# Single Mutations at a Modelled Nanobody Interface with the TrmB N-Terminal Domain from Desulfoluna

## Sequences and binding site

The target is the N-terminal domain of a TrmB-family transcription regulator from Desulfoluna. The binder is a nanobody, a single antibody heavy-chain variable domain. Residues in both chains are numbered sequentially along the sequences shown, so binder numbers do not follow an antibody numbering scheme.

Target sequence: MHMDQKIFTLGLPTETVSCYLLLTGLADQDLPLTRRGVEPLWAGDAAGFHAALGELERRGVIAIPEEADAPLRLLPPEMWRD

Starting binder sequence: EVQLVESGGGLVQAGGSLRLFCAASGFTFGILLNAWLRQAPGKRREWVALIYGTGRTYYADSVKDRFTISRDNAKNTVSLQMNSLKPEDTAIYFCARLSLSSGLLWGQGTQVTVSS

Predicted structure:
Amino acid sequence: MHMDQKIFTLGLPTETVSCYLLLTGLADQDLPLTRRGVEPLWAGDAAGFHAALGELERRGVIAIPEEADAPLRLLPPEMWRD
Amino acid sequence: EVQLVESGGGLVQAGGSLRLFCAASGFTFGILLNAWLRQAPGKRREWVALIYGTGRTYYADSVKDRFTISRDNAKNTVSLQMNSLKPEDTAIYFCARLSLSSGLLWGQGTQVTVSS
Repeated sequence: MHMDQKIFTLGLPTETVSCYLLLTGLADQDLPLTRRGVEPLWAGDAAGFHAALGELERRGVIAIPEEADAPLRLLPPEMWRD
Repeated sequence: EVQLVESGGGLVQAGGSLRLFCAASGFTFGILLNAWLRQAPGKRREWVALIYGTGRTYYADSVKDRFTISRDNAKNTVSLQMNSLKPEDTAIYFCARLSLSSGLLWGQGTQVTVSS
């Protein structure tokens, strides 16, 4: 299971939650979570996508790897910060 | 061009029920999730219910056990059964879909008004 409903309790903007759901939708199907692969599926512009990823990372929801082509990691809810 | 169109909204008394429908036009493959969101007057849009391509569902706490999301793949539709409606459920309801073919798409919304 890749989705956790705690995401709805963090006070995140709807756009940031949308980014999390995009990532979990891919993970639910065992698809890669590379930034290059995910960005075309985003409904907004690139700046919005990167801002949403940054917020998810600041809250400990994801880890963004150093290598641009390496997949993002969804972190367990125990690591998420209010 | 793929479009999502909501229907089934309207006015209902508290305690009543409504069923919303979301129809998609055009070609689609790789459905990853469908969702319903809502936006009450003066409030941010919020996620209400989700159904993943695998069939797994999730609900906001405020609607859990009252709302049911379902998908009919043959008709390319998603529905939201809303029971035991409360005035707090008054909002514009939007459907959303994430697919490999079209990415994340949003509908235009349908009004639900619950009177006391």

All structures and binding outcomes described here are computed by a structure prediction model; none is measured.

The binding site is largely nonpolar. Target helices contribute Phe8, Val17, Leu21, Leu22 and Leu26, with the more polar Gln5, Thr14, Ser18, Thr24, Asp28 and Gln29 among them. Target loops add Met1, Met3, Leu31 and Ala43.

In the starting binder, CDR1 residues Leu32 and Leu33 contact the target around Leu21, Gly25, Leu26 and Gln29. Framework Trp47 packs against Phe8, Val17, Ser18 and Leu21. CDR2 covers the target's first residues and part of the helical surface, while CDR3 reaches Leu22, Leu31, Leu41 and Ala43.

Each candidate carries one mutation and is compared with the template, the best design so far. A candidate becomes the new template only if it ranks better.

## Leu100Tyr in CDR3

The first candidate replaces binder Leu100, which packs against target Leu31, with tyrosine. This exchanges a compact aliphatic side chain for a larger aromatic one bearing a hydroxyl.

Predicted affinity falls, and the starting design remains the template. Tyr100 contacts more of the target, touching Leu26 and Leu41 as well as Leu31, so lost contact does not explain the result. The added bulk or the hydroxyl may be poorly accommodated among these leucines.

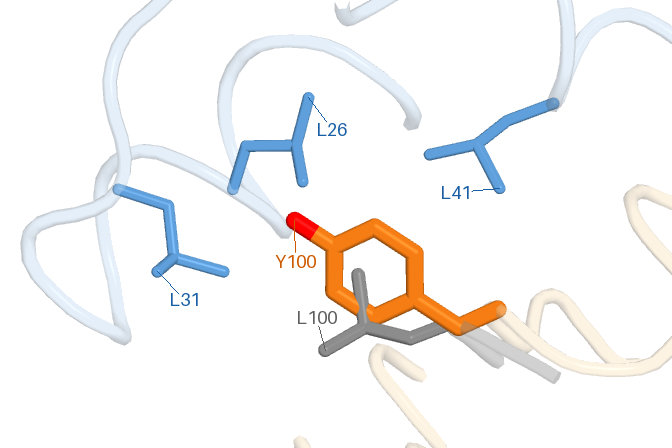
Close-up of Leu100Tyr with the old side chain in gray, the new one in orange, and target residues Leu26, Leu31 and Leu41 in blue. In every panel, a dashed line is a polar contact in that particular model; the text counts only contacts that most of the models share.

## Tyr58Phe in CDR2

Binder Tyr58 lies against target Met1, Met3 and Gln5. The mutation to phenylalanine removes only the hydroxyl and keeps the aromatic ring.

The modelled interface neither improves nor deteriorates appreciably, and the template is retained. Phe58 still packs against Met1 and Met3 but no longer against Gln5. The likely reading is that the ring supplies most of what matters here, with the hydroxyl adding little.

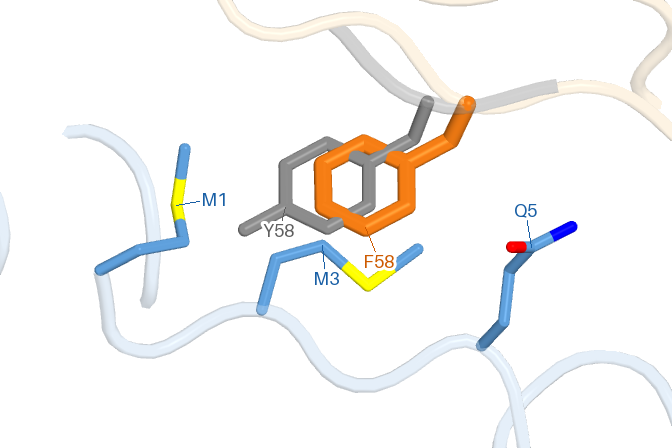
Close-up of Tyr58Phe with target residues Met1, Met3 and Gln5.

## Tyr52Leu in CDR2

In the template, Tyr52 packs against target Met3, Thr24, Gly25 and Asp28 and also forms a hydrogen bond with Thr24. Leucine is nonpolar but has neither the aromatic ring nor the hydroxyl.

The candidate ranks worse in predicted affinity, leaving the template as it was. Leu52 makes only marginal contact with Asp28 and Gln29. Elsewhere, binder Leu32 loses its packing on Gly25, and Thr54 loses its hydrogen bond to Asp28. A plausible cause is that the smaller side chain cannot replace the tyrosine's broad contact.

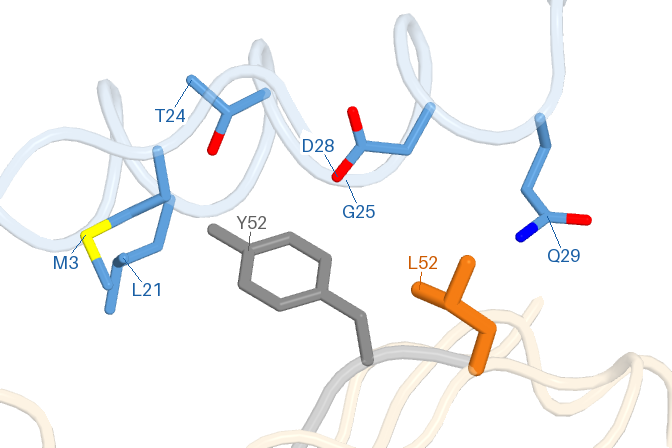
Close-up of Tyr52Leu with target residues Met3, Leu21, Thr24, Gly25, Asp28 and Gln29.

## Leu32Arg in CDR1

Binder Leu32 packs against target Gly25, Leu26 and Gln29. The mutation puts a long, positively charged arginine in its place.

Predicted affinity drops sharply, and the mutation is not carried forward. The model does not settle on a reliable placement for this candidate, so no replacement contacts can be described. Placing a charge where leucine had made nonpolar contact probably carries a heavy cost.

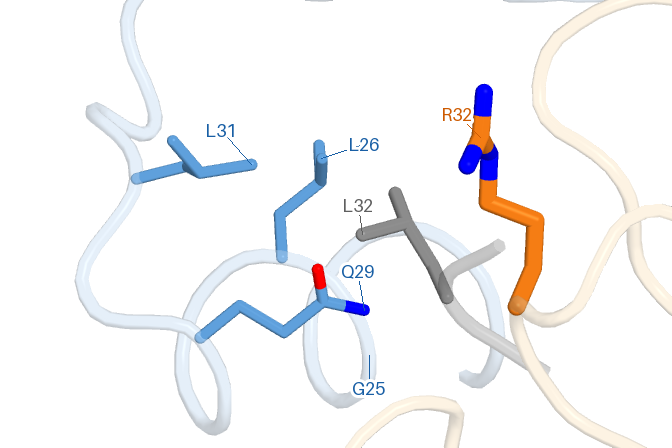
Close-up of Leu32Arg with target residues Gly25, Leu26, Gln29 and Leu31.

## Leu100Pro in CDR3

Position 100 is changed again, still from the leucine that packs against target Leu31. Proline is smaller and restricts the backbone.

The modelled interface deteriorates, so Leu100 stays. Pro100 has only slight contact with Leu31 and Leu41. The weaker nonpolar contact offers a likely reason, although a change in loop conformation could also contribute.

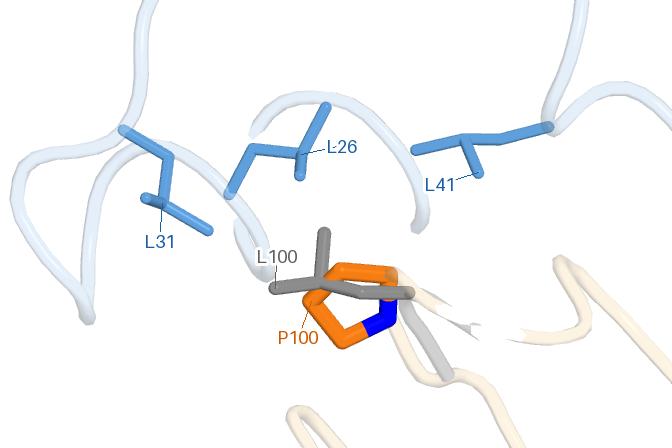
Close-up of Leu100Pro with target residues Leu26, Leu31 and Leu41.

## Leu98Gln in CDR3

Binder Leu98 packs against target Leu22. Glutamine is similar in length but polar, and can form hydrogen bonds through its side chain.

Predicted affinity is essentially unchanged, and the template stands. Gln98 still packs against Leu22, and its side chain gains hydrogen bonds to the backbones of Ser18 and Leu22. The surrounding contacts also shift: the backbone of Ile31 bonds to Gln29, Trp47 reaches Thr14 and Leu50 reaches Phe8, while Leu32 loses Gln29. The new hydrogen bonds may offset the cost of introducing a polar group.

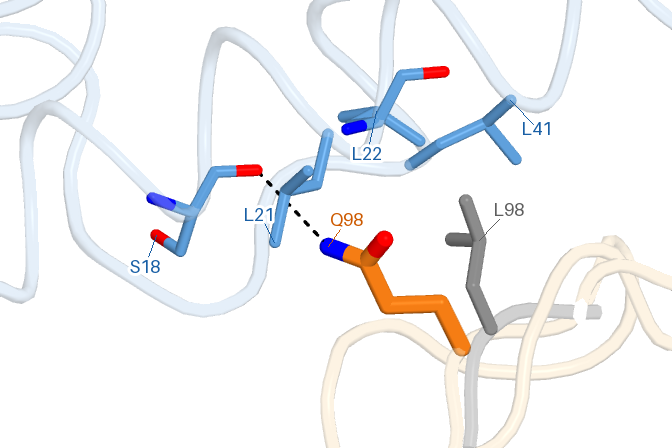
Close-up of Leu98Gln with target residues Ser18, Leu21, Leu22 and Leu41.

## Leu50Phe in CDR2

Leu50 of the binder packs against target Leu21. Phenylalanine keeps the position nonpolar but is larger and aromatic.

The outcome is a fall in predicted affinity, and Leu50 is kept. Phe50 retains Leu21 and adds packing on Met3 and Phe8. Since the contacts broaden while the ranking worsens, they do not explain the loss; the extra size may carry a cost that a contact description misses.

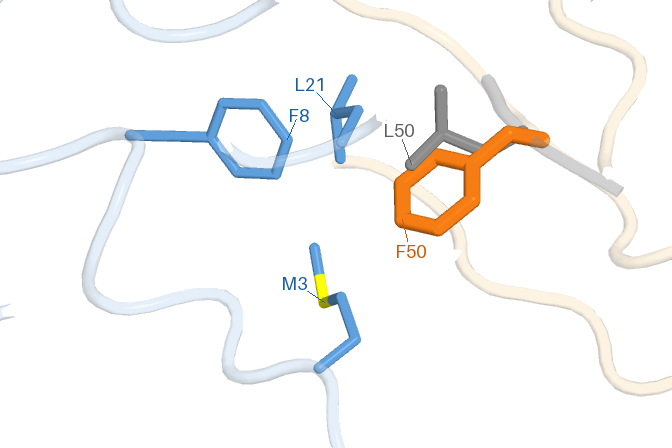
Close-up of Leu50Phe with target residues Met3, Phe8 and Leu21.

## Tyr59His in CDR2

Tyr59 meets the target through its backbone, which hydrogen-bonds to Gln5. The mutation to histidine therefore alters a side chain that has no listed contact of its own.

There is no clear change in predicted affinity, and the template is not replaced. His59 has no stable contact with the target, and the backbone hydrogen bond is gone. This suggests that the bond to Gln5 contributes little to the predicted outcome.

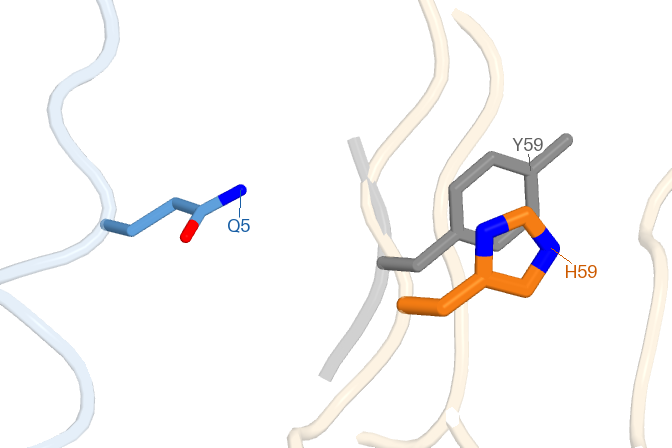
Close-up of Tyr59His with target residue Gln5.

## Leu50Tyr in CDR2

At position 50, the template's leucine again packs against target Leu21. Tyrosine brings an aromatic ring together with a polar hydroxyl.

This candidate also ranks below the template, which keeps Leu50. Tyr50 packs against Met3 and Phe8 but gives up Leu21. As with phenylalanine at this position, new aromatic contacts do not yield a better modelled interface. Excess size is a reason that fits both variants.

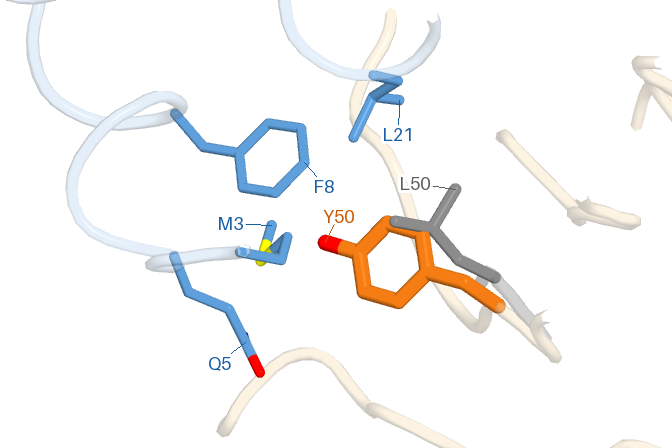
Close-up of Leu50Tyr with target residues Met3, Gln5, Phe8 and Leu21.

## Tyr58Ala in CDR2

Tyr58, which packs against target Met1, Met3 and Gln5, is now cut back to alanine. The mutation removes the ring as well as the hydroxyl.

The modelled interface deteriorates, and Tyr58 is retained. Ala58 keeps contact with Gln5 but loses both methionines. Phenylalanine, which keeps the methionines and loses Gln5, holds level with the template, so the comparison points to aromatic packing on Met1 and Met3 as the more valuable part of this contact.

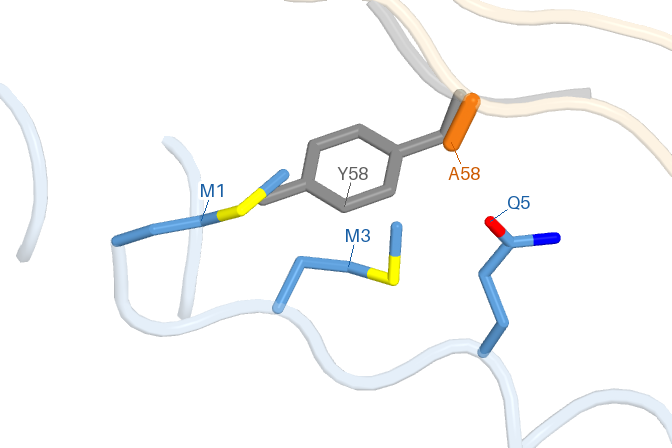
Close-up of Tyr58Ala with target residues Met1, Met3 and Gln5.

## Leu98Val in CDR3

The template's Leu98 packs against target Leu22. Valine is also nonpolar, but slightly smaller.

Predicted affinity holds about level, with no change of template. Val98 still packs against Leu22. The preserved nonpolar contact is consistent with this result, and the small reduction in size appears to be tolerated.

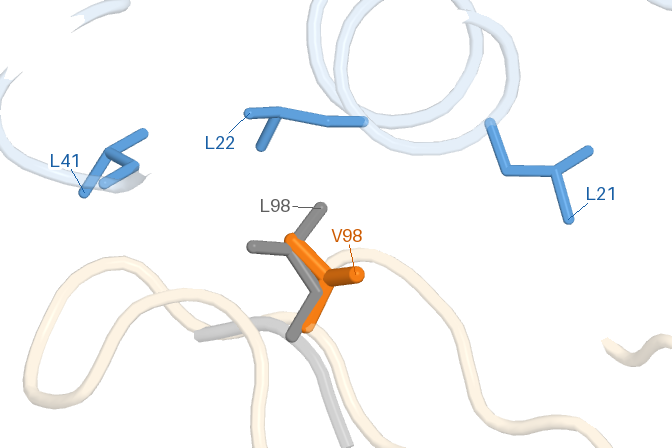
Close-up of Leu98Val with target residues Leu21, Leu22 and Leu41.

## Leu33Thr in CDR1

Binder Leu33 packs against target Leu21. Threonine is smaller and carries a polar hydroxyl.

Predicted affinity falls, so the mutation is set aside. Thr33 makes only faint contact with Leu21 and Gly25. The likely reason is weaker nonpolar packing, with no hydrogen bond from the new hydroxyl to compensate.

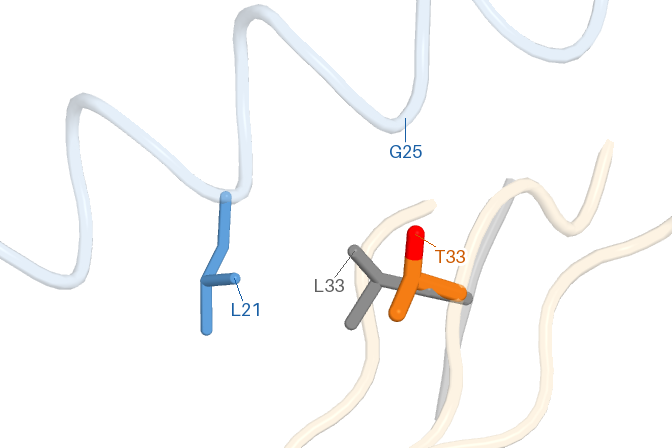
Close-up of Leu33Thr with target residues Leu21 and Gly25.

## Gly103Tyr in CDR3

Gly103, which has no side chain beyond hydrogen, makes only marginal contact with target Leu41. The mutation introduces a large aromatic residue.

The candidate is worse than the template in predicted affinity, and Gly103 remains. Tyr103 packs against Ala43, but Leu32 in CDR1 loses its packing on Gln29. Adding so much bulk may disturb the arrangement around it, which would outweigh the new contact.

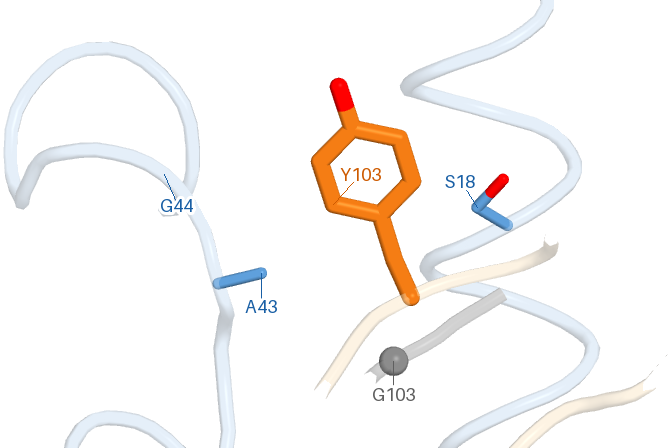
Close-up of Gly103Tyr, with the old binder laid onto the new pose and target residues Ser18, Ala43 and Gly44 drawn.

## Leu104Ile in CDR3

Leu104 has two roles: its backbone hydrogen-bonds to the backbone of target Leu41, and its side chain packs against Ala43. Isoleucine has the same size and nonpolar character but a different branching pattern.

The modelled interface is about as good as before, and the template carries on unchanged. Ile104 preserves both the backbone hydrogen bond and the packing on Ala43. This continuity probably accounts for the similar outcome.

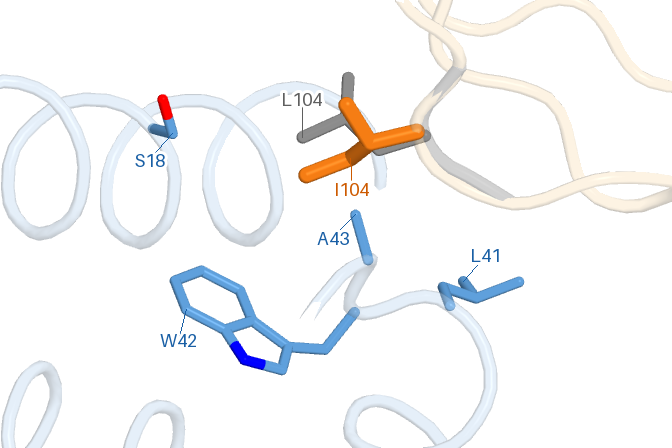
Close-up of Leu104Ile with target residues Ser18, Leu41, Trp42 and Ala43.

## Tyr52Gly in CDR2

Tyr52 still packs against target Met3, Thr24, Gly25 and Asp28 and hydrogen-bonds to Thr24. Glycine removes the entire side chain.

Predicted affinity falls steeply, and the mutation is rejected. The model gives no dependable placement from which to read new contacts. Loss of the large aromatic side chain is the likely cause, in keeping with the smaller decline seen for leucine.

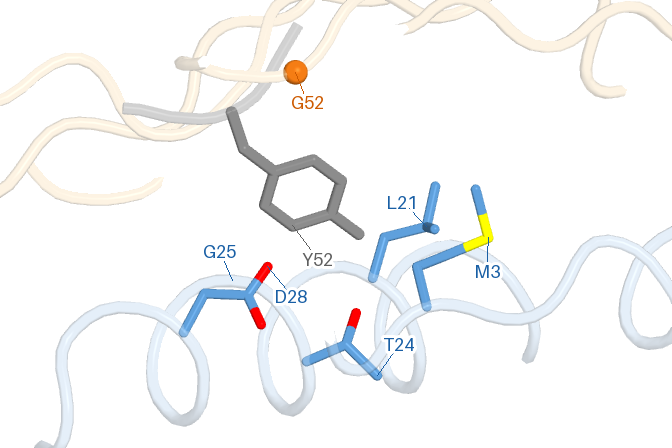
Close-up of Tyr52Gly with target residues Met3, Leu21, Thr24, Gly25 and Asp28.

## Arg56Glu in CDR2

Binder Arg56 packs against target Met1. The mutation to glutamate reverses the side chain's charge from positive to negative.

Predicted affinity rises, and the Arg56Glu design becomes the new template. Glu56 still packs against Met1, so its own contact does not explain the gain. Nearby, Trp47 adds Thr14, Leu50 adds Phe8 and Tyr52 adds Met1; in exchange, Leu32 loses Leu26, and Tyr52 loses both its packing on Thr24 and its hydrogen bond there. A negative charge may simply suit the area around the target's first residue better than a positive one.

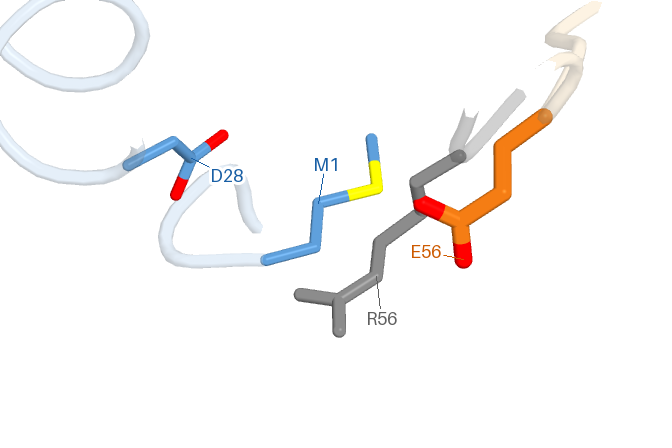
Close-up of Arg56Glu with target residues Met1 and Asp28.

## Tyr52Phe in CDR2

In the template with Glu56, Tyr52 packs against target Met1 and Met3 and no longer hydrogen-bonds to Thr24. Phenylalanine keeps the ring and removes the hydroxyl.

The modelled interface improves again, and Phe52 is carried forward alongside Glu56. Phe52 holds the same packing on Met1 and Met3. Framework residues Leu37 and Arg45 gain packing on Thr14, while Arg45 loses its backbone hydrogen bond to that residue and Leu100 loses Leu31. With no hydrogen bond left for the hydroxyl to make, a fully nonpolar ring probably suits the two methionines better.

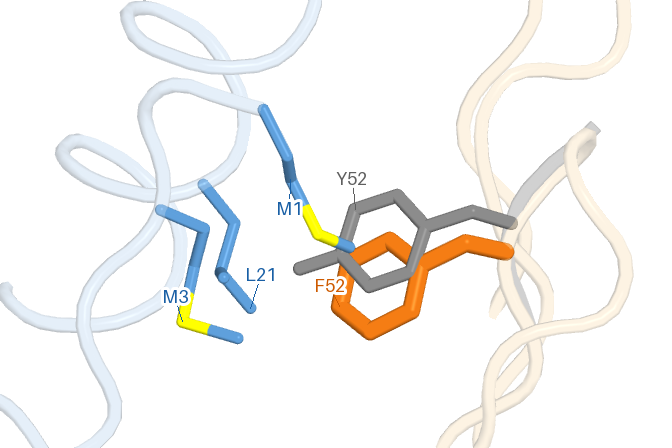
Close-up of Tyr52Phe with target residues Met1, Met3 and Leu21.

## Leu98Phe in CDR3

Leu98 packs against target Leu22 in the template that carries Glu56 and Phe52. Phenylalanine offers a larger nonpolar surface at the same position.

The result is a further rise in predicted affinity, and Phe98 joins the template. It packs against Ser18 and Leu21 as well as Leu22. Leu32 regains Leu26, Tyr58 gains Met3 and Leu100 regains Leu31, while Leu32 loses Gln29, Leu37 loses Thr14 and Leu104 loses Ser18. The wider nonpolar contact made by Phe98 is a likely contributor.

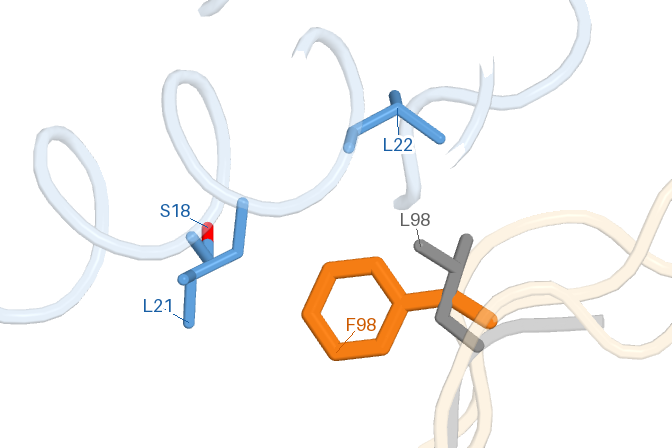
Close-up of Leu98Phe with target residues Ser18, Leu21 and Leu22.

## Leu104Gly in CDR3

In the current template, Leu104 still bonds backbone to backbone with target Leu41 and packs against Ala43. Glycine removes the side chain but leaves a backbone able to form the same bond.

Predicted affinity stays close to that of the template, which is therefore kept. Gly104 retains the bond to Leu41 and loses the packing on Ala43. Elsewhere, the side chain of Glu56 forms a hydrogen bond to the backbone of Met1, and Trp106 packs against Ser18. The retained backbone bond and these added contacts may together offset the missing side chain.

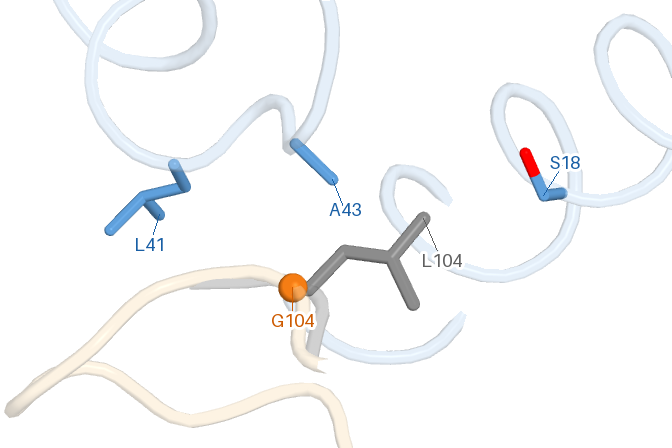
Close-up of Leu104Gly with target residues Ser18, Leu41 and Ala43.

## The final design

The overall best design carries Arg56Glu, Tyr52Phe and Leu98Phe. It ranks far above the starting binder in predicted affinity, and its modelled interface is confident.

Final binder sequence: EVQLVESGGGLVQAGGSLRLFCAASGFTFGILLNAWLRQAPGKRREWVALIFGTGETYYADSVKDRFTISRDNAKNTVSLQMNSLKPEDTAIYFCARFSLSSGLLWGQGTQVTVSS

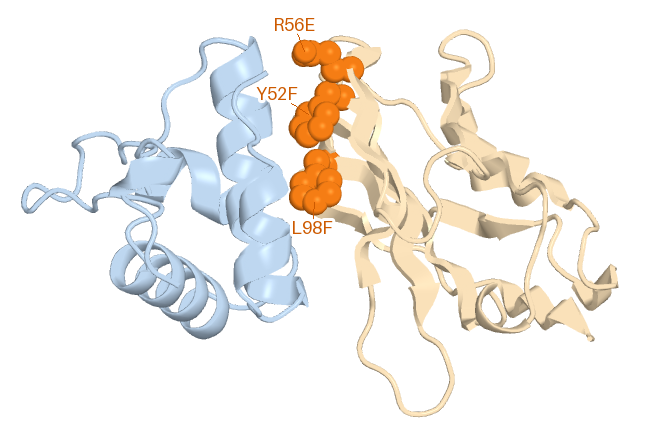
The whole final complex, with the target in pale blue, the binder in pale orange, and the side chains that differ from the starting design shown as orange spheres.

## What this target wants from a binder

The predictions favor a mostly nonpolar binding surface, with side chains matched in size to each position. In CDR1, leucine is preferred at both tested sites. Leu32 contacts target Gly25 and Leu26, and replacing it with arginine is severely unfavorable. Leu33 packs on Leu21, and the smaller, polar threonine is a poor substitute.

In CDR2, aromatic residues suit the surface formed by target Met1 and Met3. Position 52 favors phenylalanine over tyrosine once Glu56 is present; leucine and glycine, both tried before that change, do worse than tyrosine. Position 58 accepts tyrosine or phenylalanine but not alanine without a loss. Position 50 is different: leucine is preferred there, and larger aromatic residues are best avoided even though they touch more of the target. Glutamate is favored over arginine at position 56, although the contacts give no firm explanation and no other residue is tested there.

In CDR3, position 98 tolerates valine and glutamine, but phenylalanine is the variant that raises predicted affinity, by spreading over Ser18, Leu21 and Leu22. That gain appears in a template already carrying Glu56 and Phe52, so its size in the starting design is unknown. Leucine is the best residue tried at position 100, near target Leu31, and glycine is preferred to tyrosine at position 103. Position 104 is more forgiving: leucine, isoleucine and glycine all keep the backbone hydrogen bond to Leu41 and perform similarly.

Framework Trp47 makes broad contact with Phe8, Thr14, Val17, Ser18 and Leu21 in the final model. It looks worth preserving, but no mutation tests it. More generally, the predictions advise against placing a positive charge at position 32, stripping aromatic side chains away from the two methionines, or adding bulk merely to gain contacts. The mutations at positions 50, 100 and 103 show that a residue can reach more of this target and still weaken predicted binding.